A Helical Minibinder for a Thioredoxin Domain-Containing Protein

The target is a thioredoxin domain-containing protein from the bacterium Hydrogenophaga, and the sequence used here may be one domain of it. Proteins of this family commonly carry a pair of nearby cysteines that take part in thiol-disulfide chemistry.

Target sequence: MHPVPNTPLADRRQWLTLALITAITPLKAFAAGTDSPTTVAPTPALEGTNFSGQRIQLADHRNRVVLVLYWSTGCAVCRDKMRELRANLMGWHSQAFTLIGVNMDPRRQDWIDHERLVAQTVPVVQRFPSVWAGDADFRDTMGRPEQLPGARLIDKTGKLVETYRGRIPAEAWDRIAELL

The binder is a minibinder of 73 residues, built mostly from three helices.

Starting binder sequence: DEEFLREFDRLLEEMGEDEIENMYYRVKFLYRMYRREYKRSPGGPNAEELLEIIELFEEMIEMMEEYLRRMQQ

The predicted pose of the binder on its target:
Amino acid sequence: MHPVPNTPLADRRQWLTLALITAITPLKAFAAGTDSPTTVAPTPALEGTNFSGQRIQLADHRNRVVLVLYWSTGCAVCRDKMRELRANLMGWHSQAFTLIGVNMDPRRQDWIDHERLVAQTVPVVQRFPSVWAGDADFRDTMGRPEQLPGARLIDKTGKLVETYRGRIPAEAWDRIAELL
Amino acid sequence: DEEFLREFDRLLEEMGEDEIENMYYRVKFLYRMYRREYKRSPGGPNAEELLEIIELFEEMIEMMEEYLRRMQQ
């Protein structure tokens, strides 16, 4: 790579951006699995239909790490942390990782209104599949969390490996990286 | 590199909150990927280089966290 030039601020931003791009080139050579427990609970199932009418099934995401987020629009902690979560997703969208949102609002229209707002205001790389837990075709063998927000982390083989209560901690992202 | 970090600090002083936040999550993602690579091969041929990059990202992350903390108060 080139040495850092003595140039105006705009050129320094371009140089730092190029340096960061160069640093990420080796990431595509990353490989290897992680050690998983040999004894596992029954394989979880999660099924639902998203805002666009597409079927979402956890079983279709083998070979991907999945984080299932349980939330509602009436949950202040969920709303406060949603912007942070979406900013965090920008880097992860290129990885073998999927976030699935399970909306727990009592009224379907609240979920619909939220999904419409996301479609209008949120960049694609910060979006995630979402299902409404009140739909008749919704199934979830992992059970409803006691409190919102909650999350469940599922490895590439479809096994539940972690449960989070409350905001998603920074350690969850470390765990996700390990499972890729 | 101390020179790189000084230039990075000067850049942060001129960036808006949204720009810093976007870079922050980008760097945290890279940091996690490099740390994962190191953990998978700590005695590998690139271990020293990976550690240097990881340490650089840690410094950048701390700097960005400081700026964001001040901007969000």

Every structure described below, and every gain, loss or tie, is a computational estimate and not a laboratory measurement.

The site on the target is mostly helical. Its greasy part includes Leu16, Leu20, Leu27, Phe30, Met90, Trp92 and Trp173, with small residues such as Ala87, Gly91 and Ala177 between them. Charged residues are scattered around these: Arg13 on one side of the balance, and Glu84, Asp174 and Glu178 on the other. A loop contributes Gln95, and Leu180 lies at the very end of the chain. A binder therefore has to cover exposed hydrophobic surface while answering charges of both signs.

In the starting model, helix 1 of the binder lays Phe4, Phe8 and Leu11 against target Leu16, while binder Arg10 sits uncomfortably close to target Arg12, a like charge. Helix 2 has the larger share. Its Glu19 forms a salt bridge with target Arg13, Tyr25 covers Glu84, Ala87 and Asn88, and Phe29 rests on Gly91, Trp92 and Gln95. Further along, Arg32 and Arg35 pair with Asp174, and Arg36 and Arg40 reach backbone groups near the end of the target chain. This starting design is the first incumbent, and each variant is judged against whichever design is the incumbent at the time.

The first variant carries a mutation in helix 1, Leu11→Glu. In the incumbent, Leu11 makes hydrophobic contact with target Leu16 and also lies along Arg13. The mutation exchanges a greasy side chain for an acidic one beside a basic target residue.

The predicted verdict on the Leu11→Glu variant is an equivalent binder, and the incumbent stays. Glu11 still touches Arg13 and Leu16 and adds a salt bridge with Arg13, while binder Glu37 loses its contact with target Phe30. One likely reason for the tie is that Glu19 already answers the charge of Arg13, so a second acid adds little.

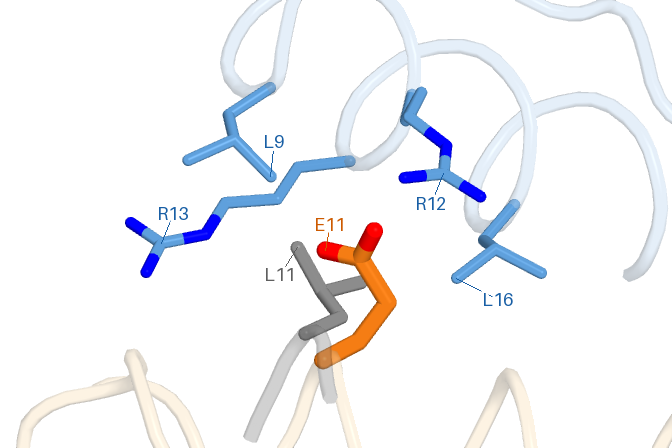
Leu11→Glu in close-up, with the old side chain in gray, the new one in orange, and target residues Leu9, Arg12, Arg13 and Leu16 in blue. Dashes in these pictures mark polar contacts in a single prediction; only those that persist from model to model count as bonds in the text.

The next variant makes three mutations at once in helix 2: Glu19→Gln/Arg26→Tyr/Lys28→Met. Glu19 holds the salt bridge with target Arg13. Neither Arg26 nor Lys28 has a steady contact with the target.

Introducing Glu19→Gln/Arg26→Tyr/Lys28→Met into the binder raises its predicted affinity for the target by a large margin, and the triple variant becomes the incumbent. Gln19 has no steady contact, so the salt bridge is gone, and Met28 touches nothing either. Tyr26 now lies against target Leu20, Ile24 and Gly91. That new hydrophobic contact is a plausible source of the gain, but the three mutations arrive together and this variant alone cannot divide the credit.

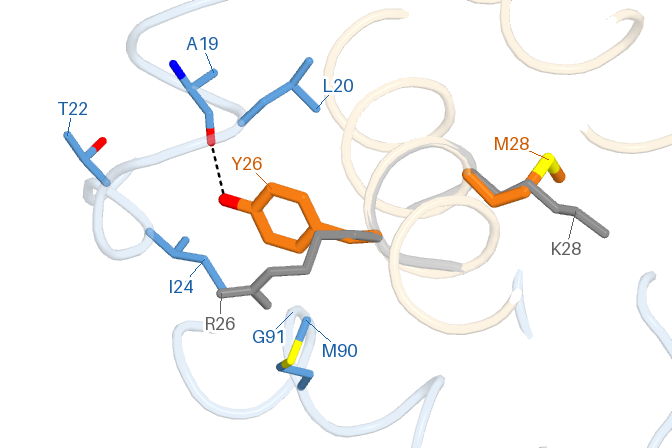
Arg26→Tyr and Lys28→Met in close-up near target residues Leu20, Ile24, Met90 and Gly91, with the old binder laid onto the new pose.

Position 26 is then tested alone with Tyr26→Leu. The incumbent's tyrosine touches target Leu20, Ile24 and Gly91. Leucine is also hydrophobic, but it is smaller and has no ring.

The verdict on Tyr26→Leu is reduced binding, as predicted, so Tyr26 is kept. Leu26 touches only Leu20, and the contacts with Ile24 and Gly91 disappear. The likely reason is size: leucine offers less surface to this hydrophobic patch. The result also suggests that Tyr26 matters in the incumbent, though it doesn't show how much of the triple variant's gain belongs to it.

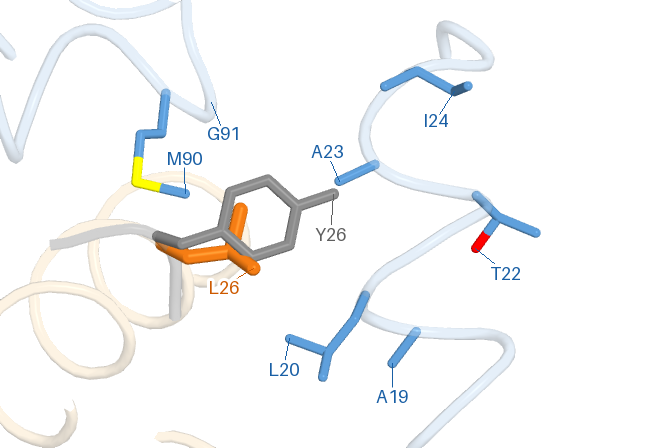
Tyr26→Leu in close-up, with target residues Leu20, Ile24 and Gly91 among those drawn.

Next comes Tyr25→Phe, a mutation that removes one hydroxyl group and leaves the ring. In the incumbent, Tyr25 lies over target Glu84, Ala87 and Asn88 and also hydrogen-bonds to Glu84.

For the Tyr25→Phe variant, the predicted binding affinity holds steady, and the incumbent is unchanged. Phe25 keeps all three of the contacts and loses only the hydrogen bond. The pose shifts a little, and binder Met33 lets go of target Leu27. It seems that the ring does most of the work here and that the hydroxyl is dispensable.

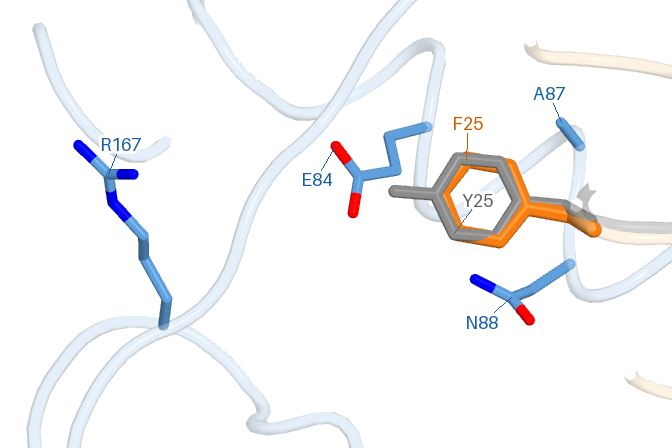
Tyr25→Phe in close-up, with target residues Glu84, Ala87, Asn88 and Arg167.

The following variant is Asn22→Phe. Asn22 is a small polar residue that only grazes target Ala87, Met90 and Gln126. Phenylalanine could fill more of the space beside Met90, or it could prove too bulky.

Tried in the incumbent, Asn22→Phe makes binding to the target drop, per the model, and it is not carried forward. Yet Phe22 gains contacts, touching Ala23, Thr25, Ala87 and Met90, and in the shifted pose binder Arg32 also lies against Asp174. The contacts alone don't explain the loss. A reasonable inference is that the larger side chain costs something in the fit that a contact list doesn't show.

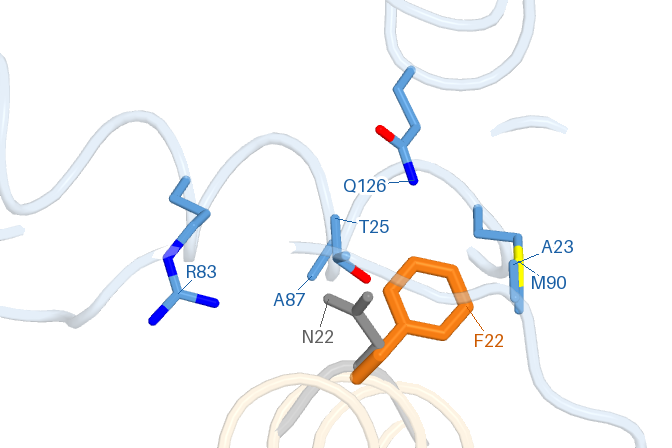
Asn22→Phe in close-up, with target residues Ala23, Thr25, Ala87, Met90 and Gln126 among those drawn.

Attention moves along helix 2 to Arg32→Tyr. Arg32 is busy: it lies against target Trp92 and Trp173, hydrogen-bonds to the backbone of Ala170 and forms a salt bridge with Asp174. The mutation gives up a positive charge for an aromatic ring.

With Arg32→Tyr introduced, the predicted affinity of the binder for the target rises, and this variant becomes the incumbent. Tyr32 touches Trp92, Trp173 and Asp174 and keeps a hydrogen bond to the backbone of Ala170. The pose shifts, and binder Lys39 now forms salt bridges with both Asp174 and Glu178. An aromatic side chain probably suits the two tryptophans well, while Lys39 may make up for the lost charge.

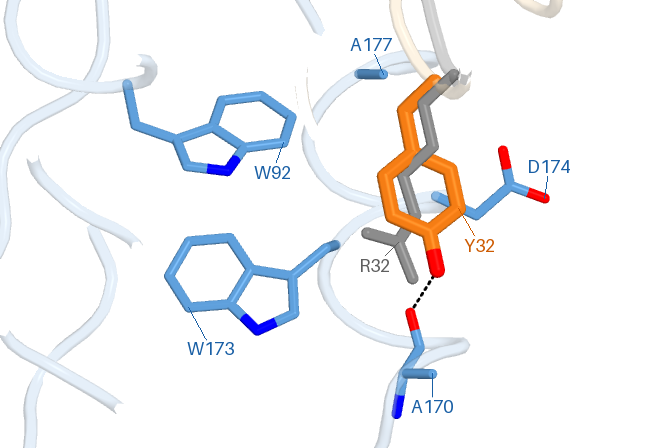
Arg32→Tyr in close-up, with target residues Trp92, Ala170, Trp173, Asp174 and Ala177.

The next variant carries Phe29→Lys. Phe29 rests on target Gly91, Trp92 and Gln95, near the middle of helix 2's contact surface. Lysine is long and flexible, but its end is charged.

The entry for the Phe29→Lys variant reads as an impaired binder, with a large predicted loss, and Phe29 stays. The model no longer settles on a trustworthy placement for the binder, so no contacts can be assigned to Lys29. The likely reason is polarity, since a positive charge is a poor replacement for a ring against a largely uncharged surface.

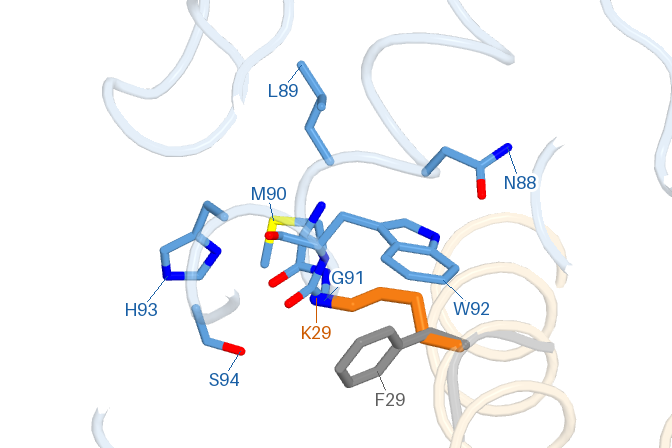
Phe29→Lys in close-up, laid onto the earlier design's pose, with target residues Gly91 and Trp92 among those drawn.

Asp1→Glu follows, at the very start of the binder chain. Asp1 sits in a loop and has no steady contact with the target. The mutation keeps the negative charge and lengthens the side chain slightly.

Introducing Asp1→Glu into the binder keeps its predicted affinity for the target, and the incumbent stands. Glu1 touches nothing either, though in a slightly shifted pose Met33 gains a contact with target Phe30. A like-for-like change in charge, away from the interface, would be expected to matter little.

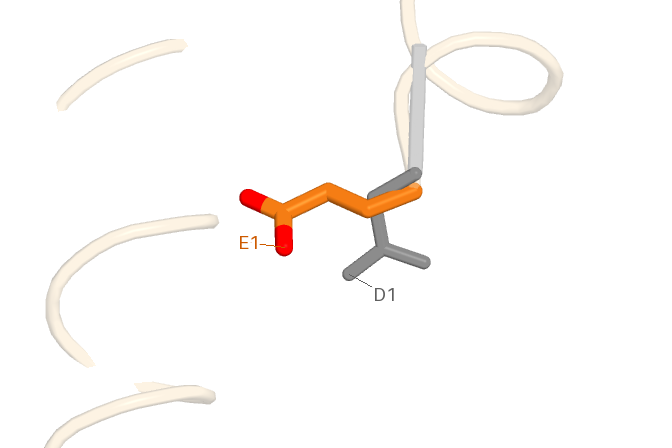
Asp1→Glu in close-up, with the old binder laid onto the new pose and no target residue close enough to be drawn.

Arg40→Ala tests the far end of helix 2. The side chain of Arg40 hydrogen-bonds to the backbone of target Leu180, and alanine cuts that side chain back to a single methyl group.

The predicted verdict on Arg40→Ala is strongly reduced binding, and Arg40 remains in place. The binder can't be positioned reliably in the model, so there are no new contacts to describe. Ala40 has no side chain able to make the hydrogen bond, which is the simplest explanation for the loss.

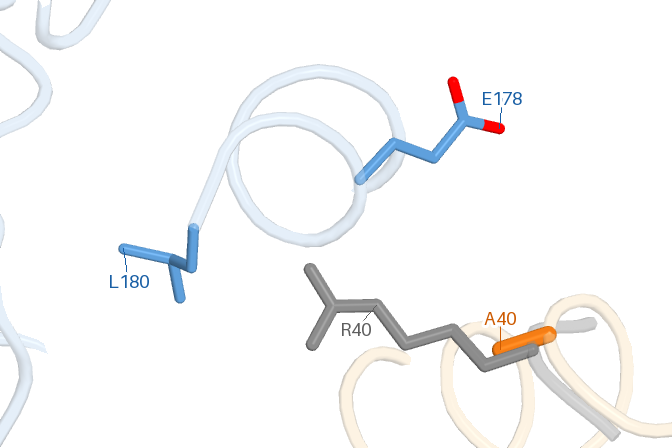
Arg40→Ala in close-up, laid onto the earlier design's pose, with target residues Glu178 and Leu180.

Position 32 returns with Tyr32→Met. The incumbent's tyrosine touches target Trp92, Trp173 and Asp174 and hydrogen-bonds to the backbone of Ala170. Methionine is hydrophobic and flexible, without a ring or a hydroxyl.

For the Tyr32→Met variant, the predicted binding affinity declines sharply, and the mutation is dropped. No dependable pose emerges, so the contacts of Met32 are unknown. Both arginine and tyrosine can hydrogen-bond strongly from this position and methionine cannot, which may be why only methionine fails so badly here.

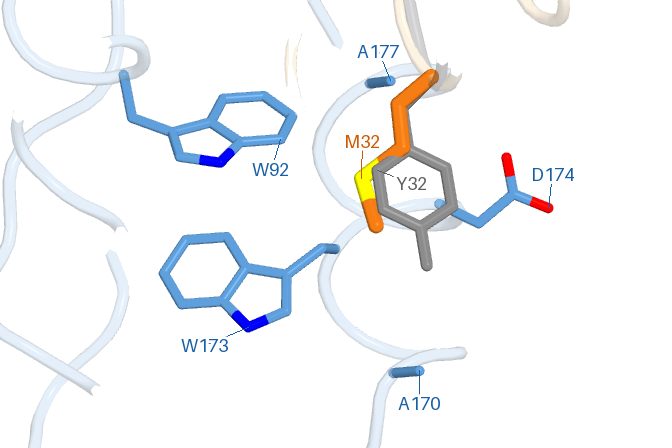
Tyr32→Met in close-up, laid onto the earlier design's pose, with target residues Trp92, Ala170, Trp173, Asp174 and Ala177.

Glu52→Ala is a mutation in helix 3. Glu52 comes only marginally near target Arg12, an opposite charge, and alanine removes the acid altogether.

Tried in the incumbent, Glu52→Ala leaves binding to the target steady, per the model, and the incumbent is retained. Ala52 has no steady contact. The pose shifts, and two polar links elsewhere vanish: the salt bridge from binder Asp18 to target Arg83 and the hydrogen bond from binder Tyr25 to target Glu84. Glu52's contact was so slight that losing its charge probably costs little.

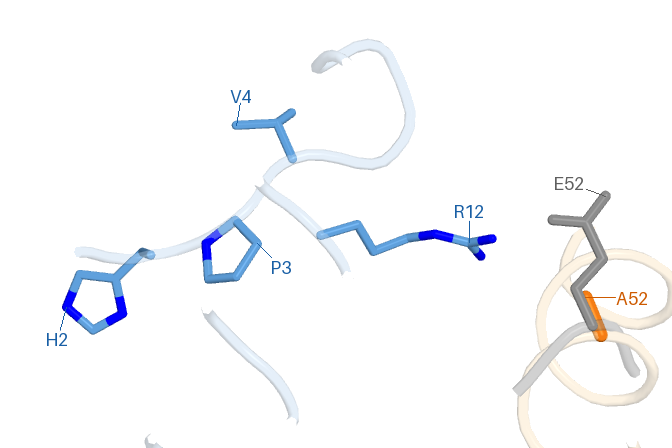
Glu52→Ala in close-up, with target residues His2, Pro3, Val4 and Arg12.

Now Tyr25→Leu revisits a position where phenylalanine has already been tried. Tyr25 in the incumbent covers target Glu84, Ala87 and Asn88 and hydrogen-bonds to Glu84. Leucine keeps the hydrophobic character and gives up the ring.

With Tyr25→Leu introduced, the predicted affinity of the binder for the target falls by a large margin, and Tyr25 is kept. The model gives no convincing placement from which to read contacts. Set beside the phenylalanine result, this suggests that the aromatic ring is the important feature, since both tyrosine and phenylalanine serve and leucine does not.

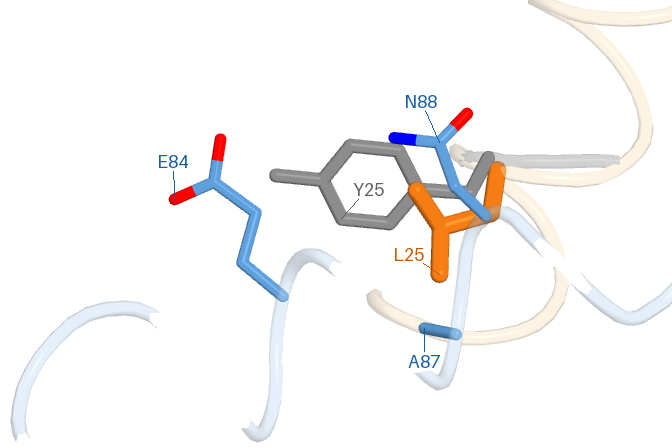
Tyr25→Leu in close-up, laid onto the earlier design's pose, with target residues Glu84, Ala87 and Asn88.

Arg36→Leu comes next. Arg36 lies against target Ala177 and Leu180 and also hydrogen-bonds to the backbone of both. Leucine might keep the greasy contact, but it can't make the hydrogen bonds.

The entry for the Arg36→Leu variant is again an impaired binder, by a wide predicted margin, and the arginine stays. The binder's position becomes uncertain, leaving no contacts for Leu36. The loss of the polar end of arginine is the likely cause.

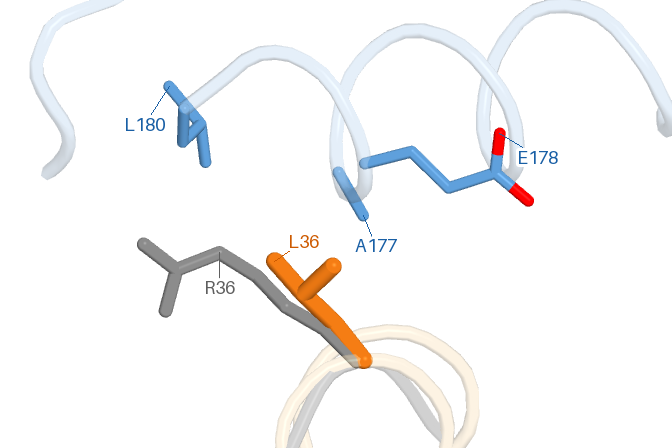
Arg36→Leu in close-up, laid onto the earlier design's pose, with target residues Ala177, Glu178 and Leu180.

The next variant combines three mutations on three helices: Glu7→Lys/Phe29→Tyr/Glu55→Leu. Glu7 and Glu55 have no steady contact with the target, whereas Phe29 touches Gly91, Trp92 and Gln95.

Introducing Glu7→Lys/Phe29→Tyr/Glu55→Leu into the binder greatly lowers its predicted affinity for the target, and none of the three is carried forward. Once more the model offers no reliable pose. Phe29 is the only one of the three at the interface, but no variant separates the mutations, so the loss can't be assigned to tyrosine at 29 or to either of the others.

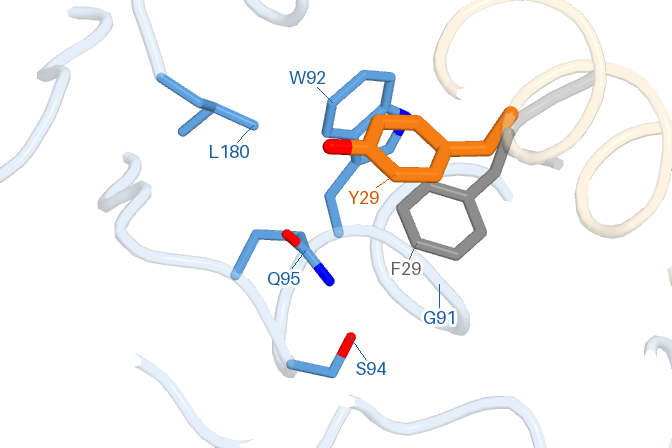
Phe29→Tyr from the triple variant in close-up, laid onto the earlier design's pose, with target residues Gly91, Trp92, Ser94, Gln95 and Leu180.

Met23→Glu places an acid in helix 2, one turn after position 19. Met23 has no steady contact with the target. Target Arg13 has lacked a salt-bridge partner at position 19 since Glu19 became glutamine.

The verdict on Met23→Glu is improved binding, as predicted, and this variant becomes the incumbent. Glu23 forms a salt bridge with Arg13. The pose shifts, and Tyr25 loses its hydrogen bond to Glu84, a loss that Tyr25→Phe already suggested is tolerable. Opposite charges meeting at Arg13 are the likely source of the gain.

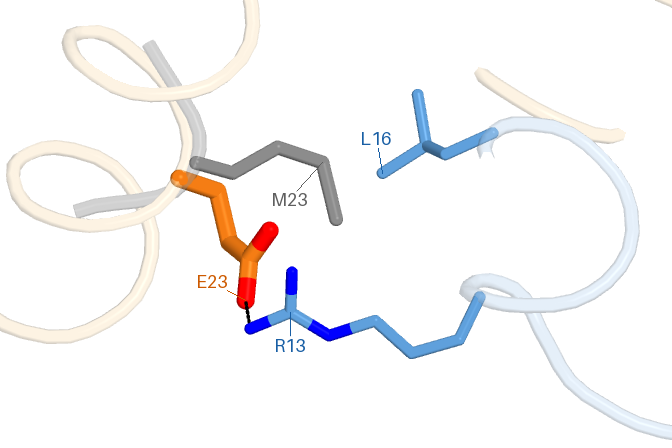
Met23→Glu in close-up, with the old binder laid onto the new pose and target residues Arg13 and Leu16.

Arg36→Met asks again about position 36, where arginine contacts target Ala177 and Leu180 and hydrogen-bonds to their backbone. Methionine is longer and more flexible than leucine, but it is also uncharged.

For the Arg36→Met variant, the predicted binding affinity declines sharply, and Arg36 is retained. No trustworthy pose is available to show what Met36 touches. Since leucine and methionine both fail, hydrophobic character seems unable to replace arginine's charge and hydrogen bonding.

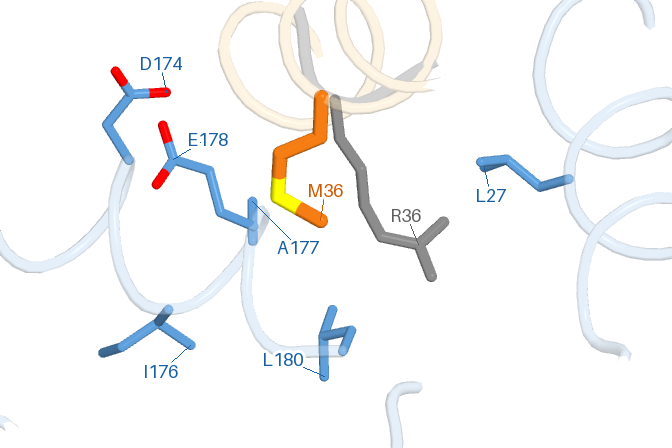
Arg36→Met in close-up, laid onto the earlier design's pose, with target residues Asp174, Ala177, Glu178 and Leu180 among those drawn.

Met60→Gln lies in helix 3, where Met60 has no steady contact with the target. The mutation swaps a hydrophobic side chain for a polar one of similar length.

Tried in the incumbent, Met60→Gln makes binding to the target drop a long way, per the model, and Met60 stays. The placement of the whole binder becomes unreliable. The interface contacts don't explain this. Met60 may instead help hold the binder's own helices together, where a polar group would be unwelcome, but that remains a guess.

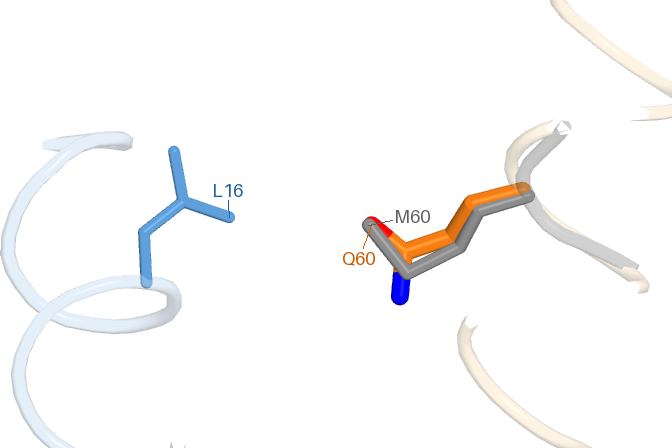
Met60→Gln in close-up, laid onto the earlier design's pose, with target residue Leu16.

Asn22→Ala trims the side chain that phenylalanine earlier enlarged. In the incumbent, Asn22 has only a marginal contact with target Ala87.

With Asn22→Ala introduced, the predicted affinity of the binder for the target falls by a large margin, and Asn22 is kept. The model finds no dependable pose. So slight a contact doesn't account for so large a loss, and the cause stays open.

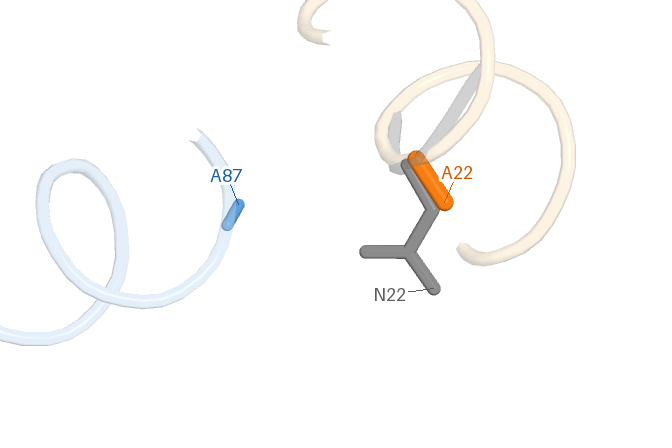
Asn22→Ala in close-up, laid onto the earlier design's pose, with target residue Ala87.

No further variants are tried, and the overall best is the Met23→Glu design. It carries Glu19→Gln, Met23→Glu, Arg26→Tyr, Lys28→Met and Arg32→Tyr relative to the start, and its predicted affinity is far better than the starting design's.

Final binder sequence: DEEFLREFDRLLEEMGEDQIENEYYYVMFLYYMYRREYKRSPGGPNAEELLEIIELFEEMIEMMEEYLRRMQQ

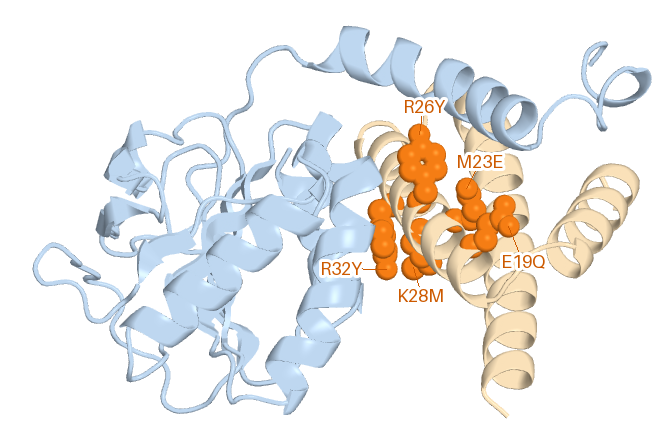
The whole final complex, with the target in pale blue, the binder in pale orange, and the side chains that differ from the start shown as orange spheres.

What the predictions favor is a binder that meets this target mainly through one helix, with aromatic residues in its middle and basic residues toward its end. Position 25 calls for an aromatic ring over Glu84, Ala87 and Asn88; tyrosine and phenylalanine are predicted to serve equally, and leucine is not. Position 26 favors tyrosine over leucine beside Gly91. Position 32 favors tyrosine between Trp92 and Trp173, with arginine a weaker choice and methionine a poor one. At position 29, phenylalanine is the safe choice and lysine is to be avoided, while tyrosine remains unresolved because it was tested only in company.

Toward the end of the target chain, the predictions favor keeping Arg36 and Arg40, whose side chains hydrogen-bond to the backbone there. Neither leucine nor methionine replaces the first, and alanine doesn't replace the second. Nearby, Arg35 and Lys39 pair with the acids Asp174 and Glu178, although neither was mutated. At the other end of the helix, an acid at position 23 suits Arg13, while an extra acid at position 11 brought no gain when Glu19 was already there.

Two cautions remain. Asn22 is best left alone, since both a larger and a smaller side chain are predicted to hurt, and Met60 matters in the model despite having no steady contact with the target. A list of contacts is a useful guide to which positions carry this interface, but it isn't a complete one.